User: The target is the aklanonic acid methyl ester cyclase AcmA from Methylophilaceae.

Target sequence: MPTMENHKESVRKFYDAIWNNNEKSIIPELLSEDFVFRGSLGLVQRGHKGFAIYMDFVRSALANYRCEIVDMVAEGDKLYARMLYTGVHQGELFGYAPTHGKIKWDGVAVFTFENGKITELWVLGDVQNVIRQLSRYLD

Starting nanobody, numbered sequentially: EVQLVESGGGLVQPGGSLTLSCAASGFTDDDNMIAWYRQAPGKKRELVALIGENGEEVYMDSVKGRFTISRDNAKNSVYLQMNSLRAEDTAVYYCAAAVGPFNFDSWGQGTLVTVSS

Computed backbone of the complex, before any changes:
Amino acid sequence: MPTMENHKESVRKFYDAIWNNNEKSIIPELLSEDFVFRGSLGLVQRGHKGFAIYMDFVRSALANYRCEIVDMVAEGDKLYARMLYTGVHQGELFGYAPTHGKIKWDGVAVFTFENGKITELWVLGDVQNVIRQLSRYLD
Amino acid sequence: EVQLVESGGGLVQPGGSLTLSCAASGFTDDDNMIAWYRQAPGKKRELVALIGENGEEVYMDSVKGRFTISRDNAKNSVYLQMNSLRAEDTAVYYCAAAVGPFNFDSWGQGTLVTVSS
């Protein structure tokens, strides 16, 4: 089987099914039991339950939250994706009360695969840009 | 349970400097993110500065170049050095911690900073 194409399909399913359609039942199919999410600012979520709690927070803070893959490259056990994130600020985020403004930011997601499952996801998002957008809606 | 205690607030003239301290305890590991927030009378609470697990510093635009956040892991303390203070910096300053999701769930009692001539 072409491993790189399988990794790309897994990542498409990760974003489309899990994030964009909130299909948490697919988590065990795509993510290993020892899965580690390493987010911006060094924050870490562990396992399926830790990741699902993180998902719930993000979706509670951002209405219509969507993850769009802009581009991706797979090599070996790694996949690098350029990402675009969008949502409407509906719940407390970074200590800001809901502004109901639309926010949009860029990021990079790096997936590590083992035995056909994602074992690690490293995400670097443009947090400064998010904070700037949130603070400007208060003005 | 994470506990946070702020200190260092007070009255200062415009153009002056002040250092706020946040003593933190009760972390179960080193994976945490610490921030300073402020709330001026009649205004909503806003992020001032944040220091991440990886040492990345994030500032609101109006304080960039004037305020510096730092942490001393040996003392379990986070600091906010405030320089070139302005009247609009007058607020209660809070230290907050996140030990998980991107939401700050542990807060100190606050320390008042008044910038007035």
């Amino acid at each position: 089987m072409p491993t790189m194409e399988n990794h790309k399909e897994s990542v498409r399913k990760f974003y489309d099914a899990i994030w964009n359609n909130n299909e948490k039942s697919i988590i065990p199919e795509l993510l290993s039991e020892d899965f580690v999410f390493r987010g911006s600012l060094g924050l870490v979520q562990r396992g399926h339950k830790g990741f699902a709690i993180y998902m719930d927070f993000v979706r509670s803070a951002l209405a219509n939250y969507r993850c769009e893959i802009v581009d991706m490259v797979a090599e070996g056990d790694k996949l690098y994706a350029r990402m675009l994130y969008t949502g409407v600020h509906q719940g407390e985020l970074f200590g800001y009360a809901p502004t109901h403004g639309k926010i949009k930011w860029d990021g990079v997601a790096v997936f590590t695969f083992e035995n056909g499952k994602i074992t690690e996801l490293w995400v670097l998002g443009d947090v400064q840009n998010v904070i700037r957008q949130l603070s400007r809606y208060l003005d | 349970e994470v506990q946070l205690v702020e200190s260092g607030g007070g009255l200062v003239q415009p153009g002056g400097s002040l250092t706020l301290s946040c003593a933190a305890s009760g972390f179960t590991d080193d994976d945490n993110m610490i921030a300073w927030y402020r709330q001026a009378p009649g205004k909503k609470r806003e992020l001032v500065a944040l220091i991440g697990e990886n040492g990345e510093e994030v500032y609101m635009d109006s304080v960039k170049g004037r305020f510096t956040i730092s942490r001393d892991n040996a003392k379990n303390s986070v600091y906010l050095q405030m320089n070139s203070l302005r009247a609009e910096d007058t607020a209660v300053y809070y230290c907050a911690a996140a030990v998980g999701p991107f939401n700050f769930d542990s807060w100190g009692q606050g320390t008042l900073v008044t910038v007035s001539s």

Reply: Every structure here is predicted, and every binding outcome is inferred from those predictions rather than measured.

User: What happens in the first round, with binder methionine 33 to aspartate in CDR1?

Reply: The edit is predicted to be severely damaging. Met33 rests against target Leu41 and Leu43, whereas the aspartate variant has no reliable pose. A charge is probably costly beside those two hydrophobic side chains.

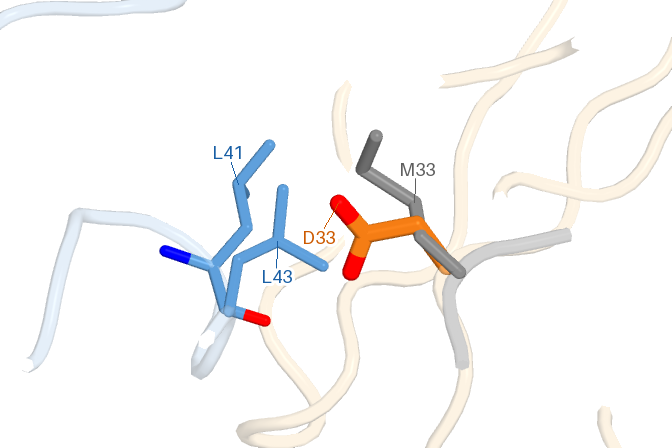
Methionine 33 to aspartate is overlaid on the baseline pose, with the old side chain gray, the new one orange, and target Leu41 and Leu43 blue. Dashes in these pictures mark polar contacts in a single prediction; the discussion ignores those that don't recur across predictions.

User: What about valine 58 to methionine in CDR2, with asparagine 103 to isoleucine in CDR3?

Reply: This variant is predicted to bind more weakly than the baseline, which is still the starting design. Val58 touches target Gln128, and Asn103 touches target Phe57. The variant cannot be placed confidently, so its contacts are unknown, and neither edit can be singled out.

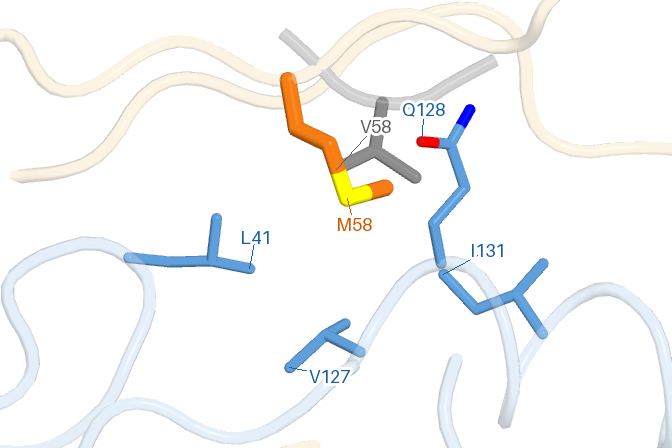
Valine 58 to methionine is shown with target Leu41, Val127, Gln128 and Ile131.

User: And leucine 50 to phenylalanine with glutamate 53 to proline, both in CDR2?

Reply: The pair is predicted to be tolerated, with no real change, so the baseline stays. Phe50 keeps leucine's contacts with target Leu41 and Phe94 and adds Val127. Pro53 still meets target Gly42 but loses the backbone hydrogen bond to Leu41. The gain and loss may offset each other.

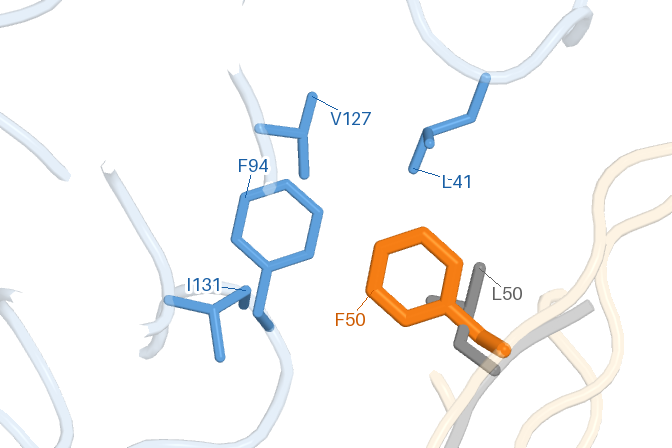
Leucine 50 to phenylalanine appears among target Leu41, Phe94, Val127 and Ile131.

User: How does glutamate 53 to phenylalanine fare with valine 58 to serine?

Reply: That combination is predicted to bind far more weakly. In the baseline, Glu53 pairs its backbone with target Leu41 and touches Gly42, while Val58 meets target Gln128. No dependable pose emerges to show whether the bulky ring, the small polar serine or both are responsible.

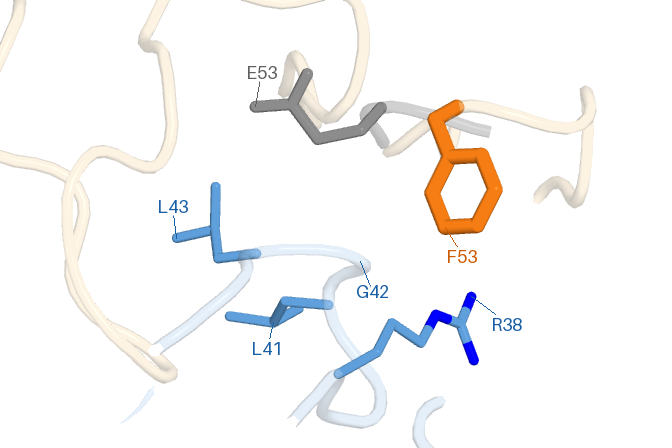
Glutamate 53 to phenylalanine is drawn with target Arg38, Leu41, Gly42 and Leu43.

User: What does leucine 50 to threonine do alone?

Reply: It is predicted to be highly damaging. Leu50 lies against target Leu41 and Phe94, and the variant's placement is uncertain. Since phenylalanine is accepted here as part of a pair, threonine may be too short and polar to cover that patch.

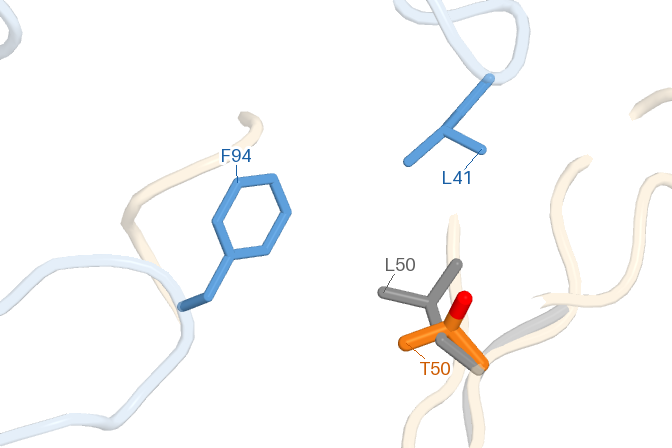
Leucine 50 to threonine is laid onto the baseline pose beside target Leu41 and Phe94.

User: Suppose CDR2 takes glutamate 56 to leucine and valine 58 to serine?

Reply: The nanobody is predicted to bind much more weakly. Glu56 and Val58 contact target Leu41 and Gln128 respectively, but the variant has no trustworthy pose. Ser58 now appears in two large losses, which casts suspicion on it without isolating it.

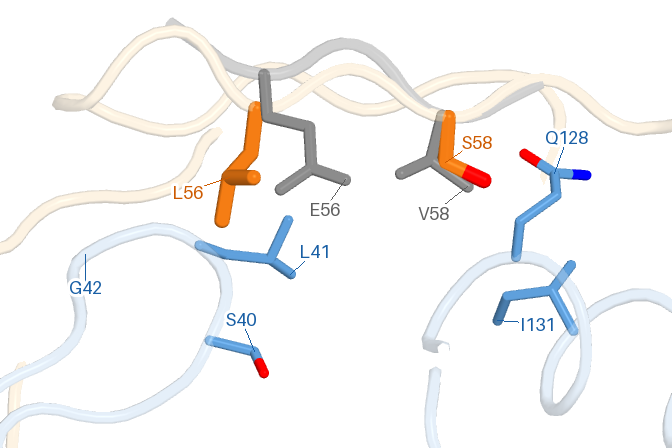
Glutamate 56 to leucine and valine 58 to serine are overlaid on the baseline pose near target Leu41, Gln128 and Ile131.

User: What about proline 101 to phenylalanine in CDR3?

Reply: This edit is predicted to be strongly advantageous, and it enters the baseline. Proline reaches only target Phe57, while phenylalanine spans the target's helical Ile53, Tyr54 and Phe57. A broad aromatic ring plausibly suits that largely nonpolar surface. Elsewhere, binder Glu56 and Phe104 gain hydrogen bonds to target Leu41 and Glu92 respectively, although binder Met33 loses target Leu43.

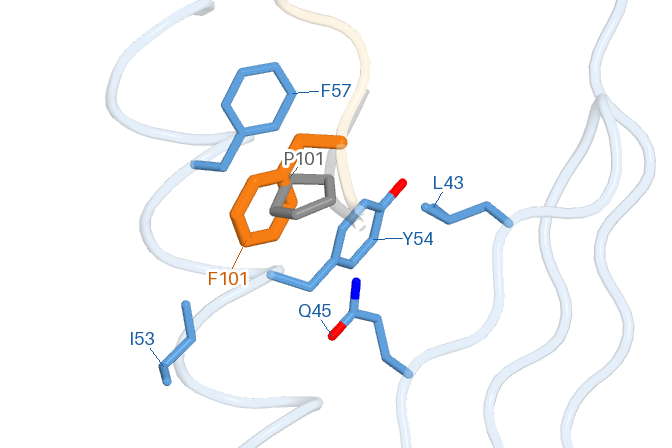
Proline 101 to phenylalanine is shown with target Leu43, Gln45, Ile53, Tyr54 and Phe57.

User: From there, how do valine 58 to isoleucine and, in CDR3, glycine 100 to phenylalanine compare?

Reply: With both, the design is predicted to bind more tightly, and it becomes the baseline. Position 58 shifts from target Gln128 to Leu41 and Val127. Position 100 trades a backbone hydrogen bond to target Gln45 for packing against target Ile53 and Phe57. Either new hydrophobic contact could explain the gain.

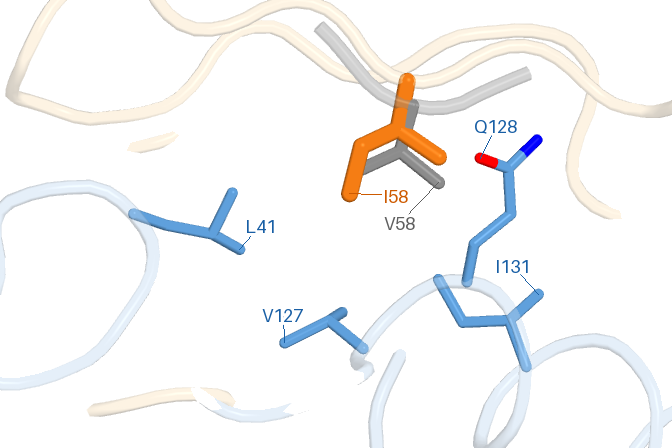
Valine 58 to isoleucine appears beside target Leu41, Val127, Gln128 and Ile131.

User: What if a round combines glutamate 56 to tyrosine with isoleucine 58 to valine?

Reply: Together they are predicted to be very damaging. Tyr56 touches target Leu41 as glutamate does, but Val58 meets target Gln128 and Ile131 instead of Leu41 and Val127. Binder Tyr37 and Phe104 also lose hydrogen bonds to target Gly95 and Glu92 respectively. The interface may be shifting, though the cause could be either edit.

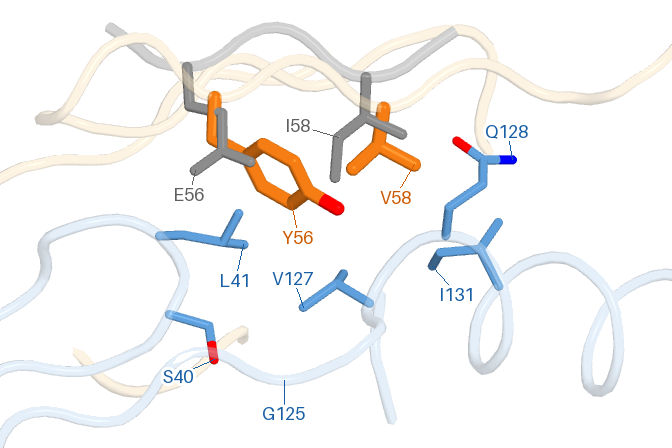
Glutamate 56 to tyrosine and isoleucine 58 to valine are drawn near target Leu41, Val127, Gln128 and Ile131.

User: And tyrosine 59 to arginine in CDR2?

Reply: The arginine variant is predicted to bind more weakly. Both residues hydrogen bond to target Gln128 through their backbone, so the local contact does not explain it. The cost may be indirect, as those same Tyr37 and Phe104 hydrogen bonds disappear from the binder.

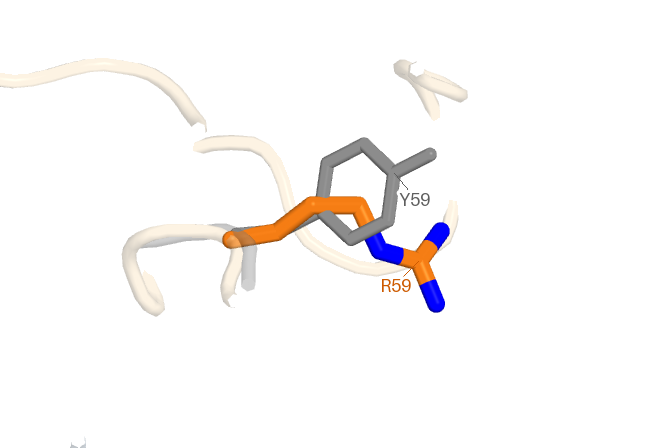
Tyrosine 59 to arginine is shown with no target residue near enough to draw.

User: How about phenylalanine 104 to leucine in CDR3?

Reply: That edit is predicted to be severely damaging. Leu104 still touches target Phe94 but loses the backbone hydrogen bond to Glu92, and binder Phe101 loses target Gln45 and Ile53. The ring at 104 may help hold the whole loop in position.

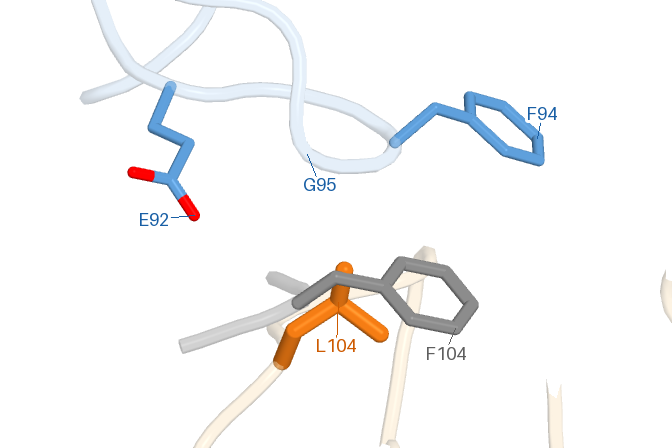
Phenylalanine 104 to leucine appears with target Glu92, Phe94 and Gly95.

User: What comes of glutamate 53 to isoleucine with asparagine 103 to arginine?

Reply: The pair is predicted to be advantageous, and both join the baseline. Binder Ile53 preserves the backbone bond to target Leu41 and the contact with Gly42. Position 103 moves from target Phe57 to Glu92, where a positive charge may be welcome, although no salt bridge is predicted. Binder Met60 also gains target Ile131. The two edits' contributions cannot be separated.

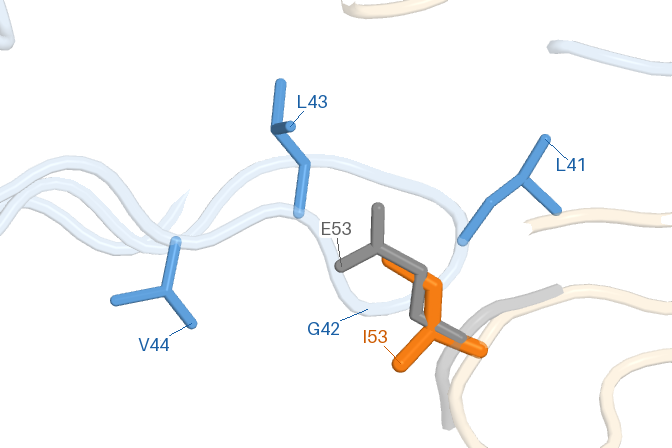
Glutamate 53 to isoleucine is shown along target Leu41, Gly42, Leu43 and Val44.

User: And tyrosine 59 to leucine with phenylalanine 101 to glutamine?

Reply: This design is predicted to bind far more weakly. Leu59 loses the bond to target Gln128 and makes no consistent contact. Gln101 keeps target Tyr54 but leaves the rest of the ring's patch for Gly39, Ser40 and Leu41. Its new hydrogen bond to the Leu41 backbone apparently cannot offset the combined losses.

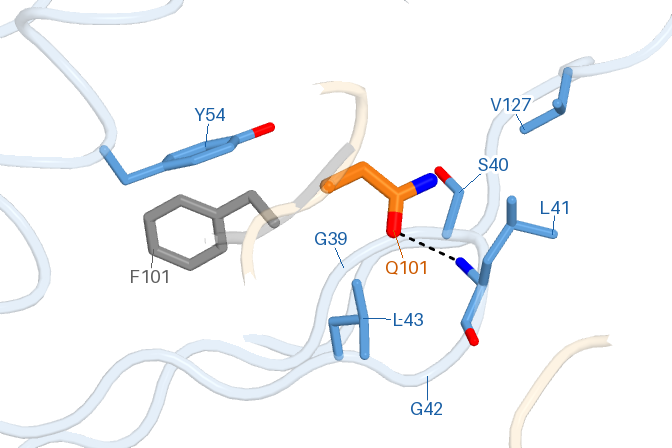
Phenylalanine 101 to glutamine is shown near target Gly39, Ser40, Leu41 and Tyr54, with the baseline binder laid onto the new pose.

User: What about isoleucine 53 to leucine with phenylalanine 102 to aspartate in CDR3?

Reply: These edits are predicted to be highly damaging. Leu53 retains isoleucine's contacts and adds target Leu43. Phe102 covers target Leu41, Leu43, Phe57 and Phe94, whereas Asp102 keeps only Phe94 and loses the backbone bond to it. A charge in this hydrophobic cluster is the likelier cause, though it is not tested alone.

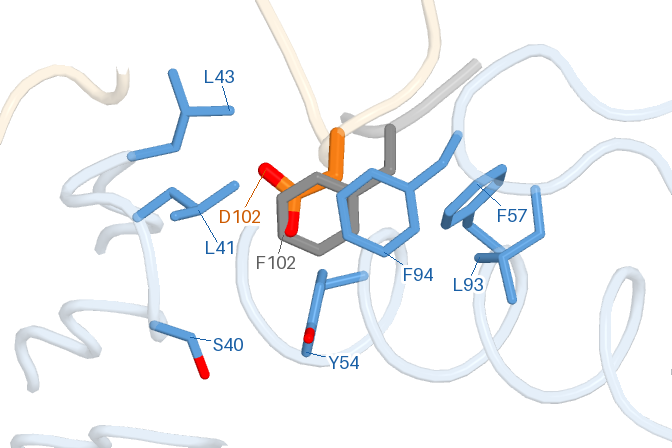
Phenylalanine 102 to aspartate appears among target Leu41, Leu43, Phe57 and Phe94.

User: How does isoleucine 53 to proline do by itself?

Reply: It is predicted to bind much more weakly. Pro53 touches target Gly42 and Leu43, but the backbone bond to Leu41 is gone, and binder Arg103 and Phe104 lose their links to target Glu92. Proline has no amide hydrogen to donate and restricts the backbone, which may matter here. Yet it is tolerated alongside binder Phe50 in the earlier round, so its cost seems to depend on context.

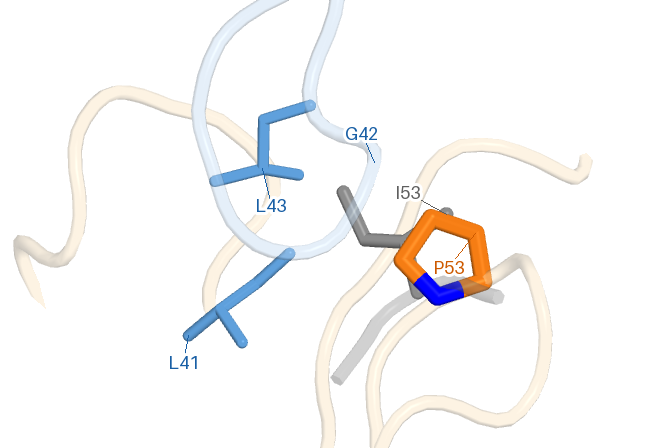
Isoleucine 53 to proline is drawn beside target Leu41, Gly42 and Leu43.

User: What does phenylalanine 101 to glycine do?

Reply: Glycine is predicted to be damaging. The ring's packing on target Leu43, Gln45, Ile53, Tyr54 and Phe57 shrinks to glancing contact with Leu43 and Phe57. This supports the idea that the patch rewards a large side chain.

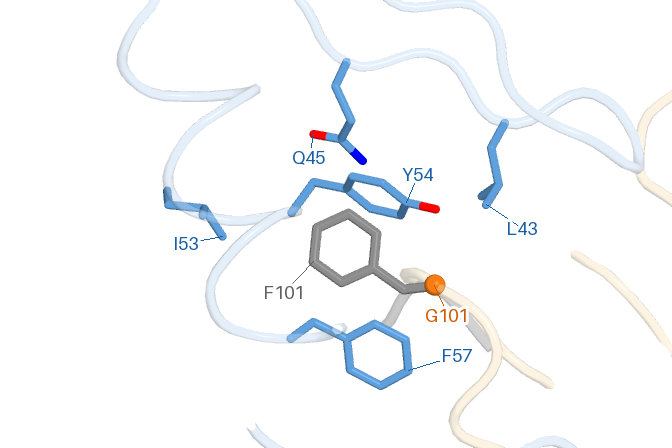
Phenylalanine 101 to glycine is shown with target Leu43, Gln45, Ile53, Tyr54 and Phe57.

User: And asparagine 54 to threonine in CDR2?

Reply: Threonine is predicted to be tolerated, with binding about unchanged, and the baseline stands. Asn54 only grazes target Leu41 and Gly42, while Thr54 rests on Gly42. This position seems to contribute little with either residue.

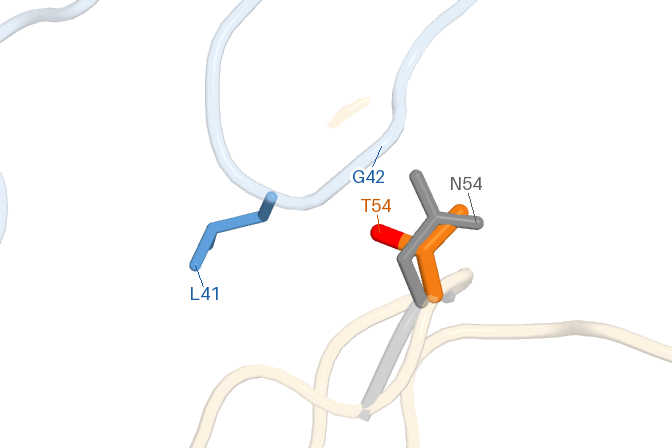
Asparagine 54 to threonine appears next to target Leu41 and Gly42.

User: Which design is best overall?

Reply: The current baseline is, with a confidently modelled interface, and it is predicted to bind far more tightly than the start. It carries the new binder residues Ile53, Ile58, Phe100, Phe101 and Arg103.

Its sequence is: EVQLVESGGGLVQPGGSLTLSCAASGFTDDDNMIAWYRQAPGKKRELVALIGINGEEIYMDSVKGRFTISRDNAKNSVYLQMNSLRAEDTAVYYCAAAVFFFRFDSWGQGTLVTVSS

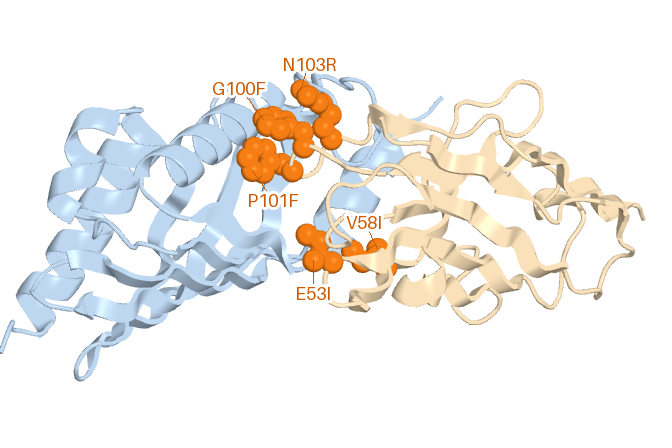
The whole complex shows the target in pale blue and the binder in pale orange, with side chains that differ from the start as orange spheres.

User: What does this target want from a binder?

Reply: The predictions favor aromatic residues in CDR3. Binder Phe101, over target Ile53, Tyr54 and Phe57, has the clearest support, and Phe104 beats leucine beside target Phe94. Binder Phe100 and Phe102 extend that hydrophobic coverage, though their evidence comes from paired edits.

Around target Leu41, they favor sizeable nonpolar side chains at binder positions 33, 50 and probably 58, plus a residue at 53 that keeps its backbone hydrogen bond. Charge appears to fit where it has a partner, as with binder Arg103 near target Glu92 and binder Asp61 opposite target Arg132.

They argue against aspartate at binder position 33, threonine at 50, arginine at 59 and glycine or proline at 101. Proline at 53 is risky, and paired edits also caution against serine at 58 and aspartate at 102.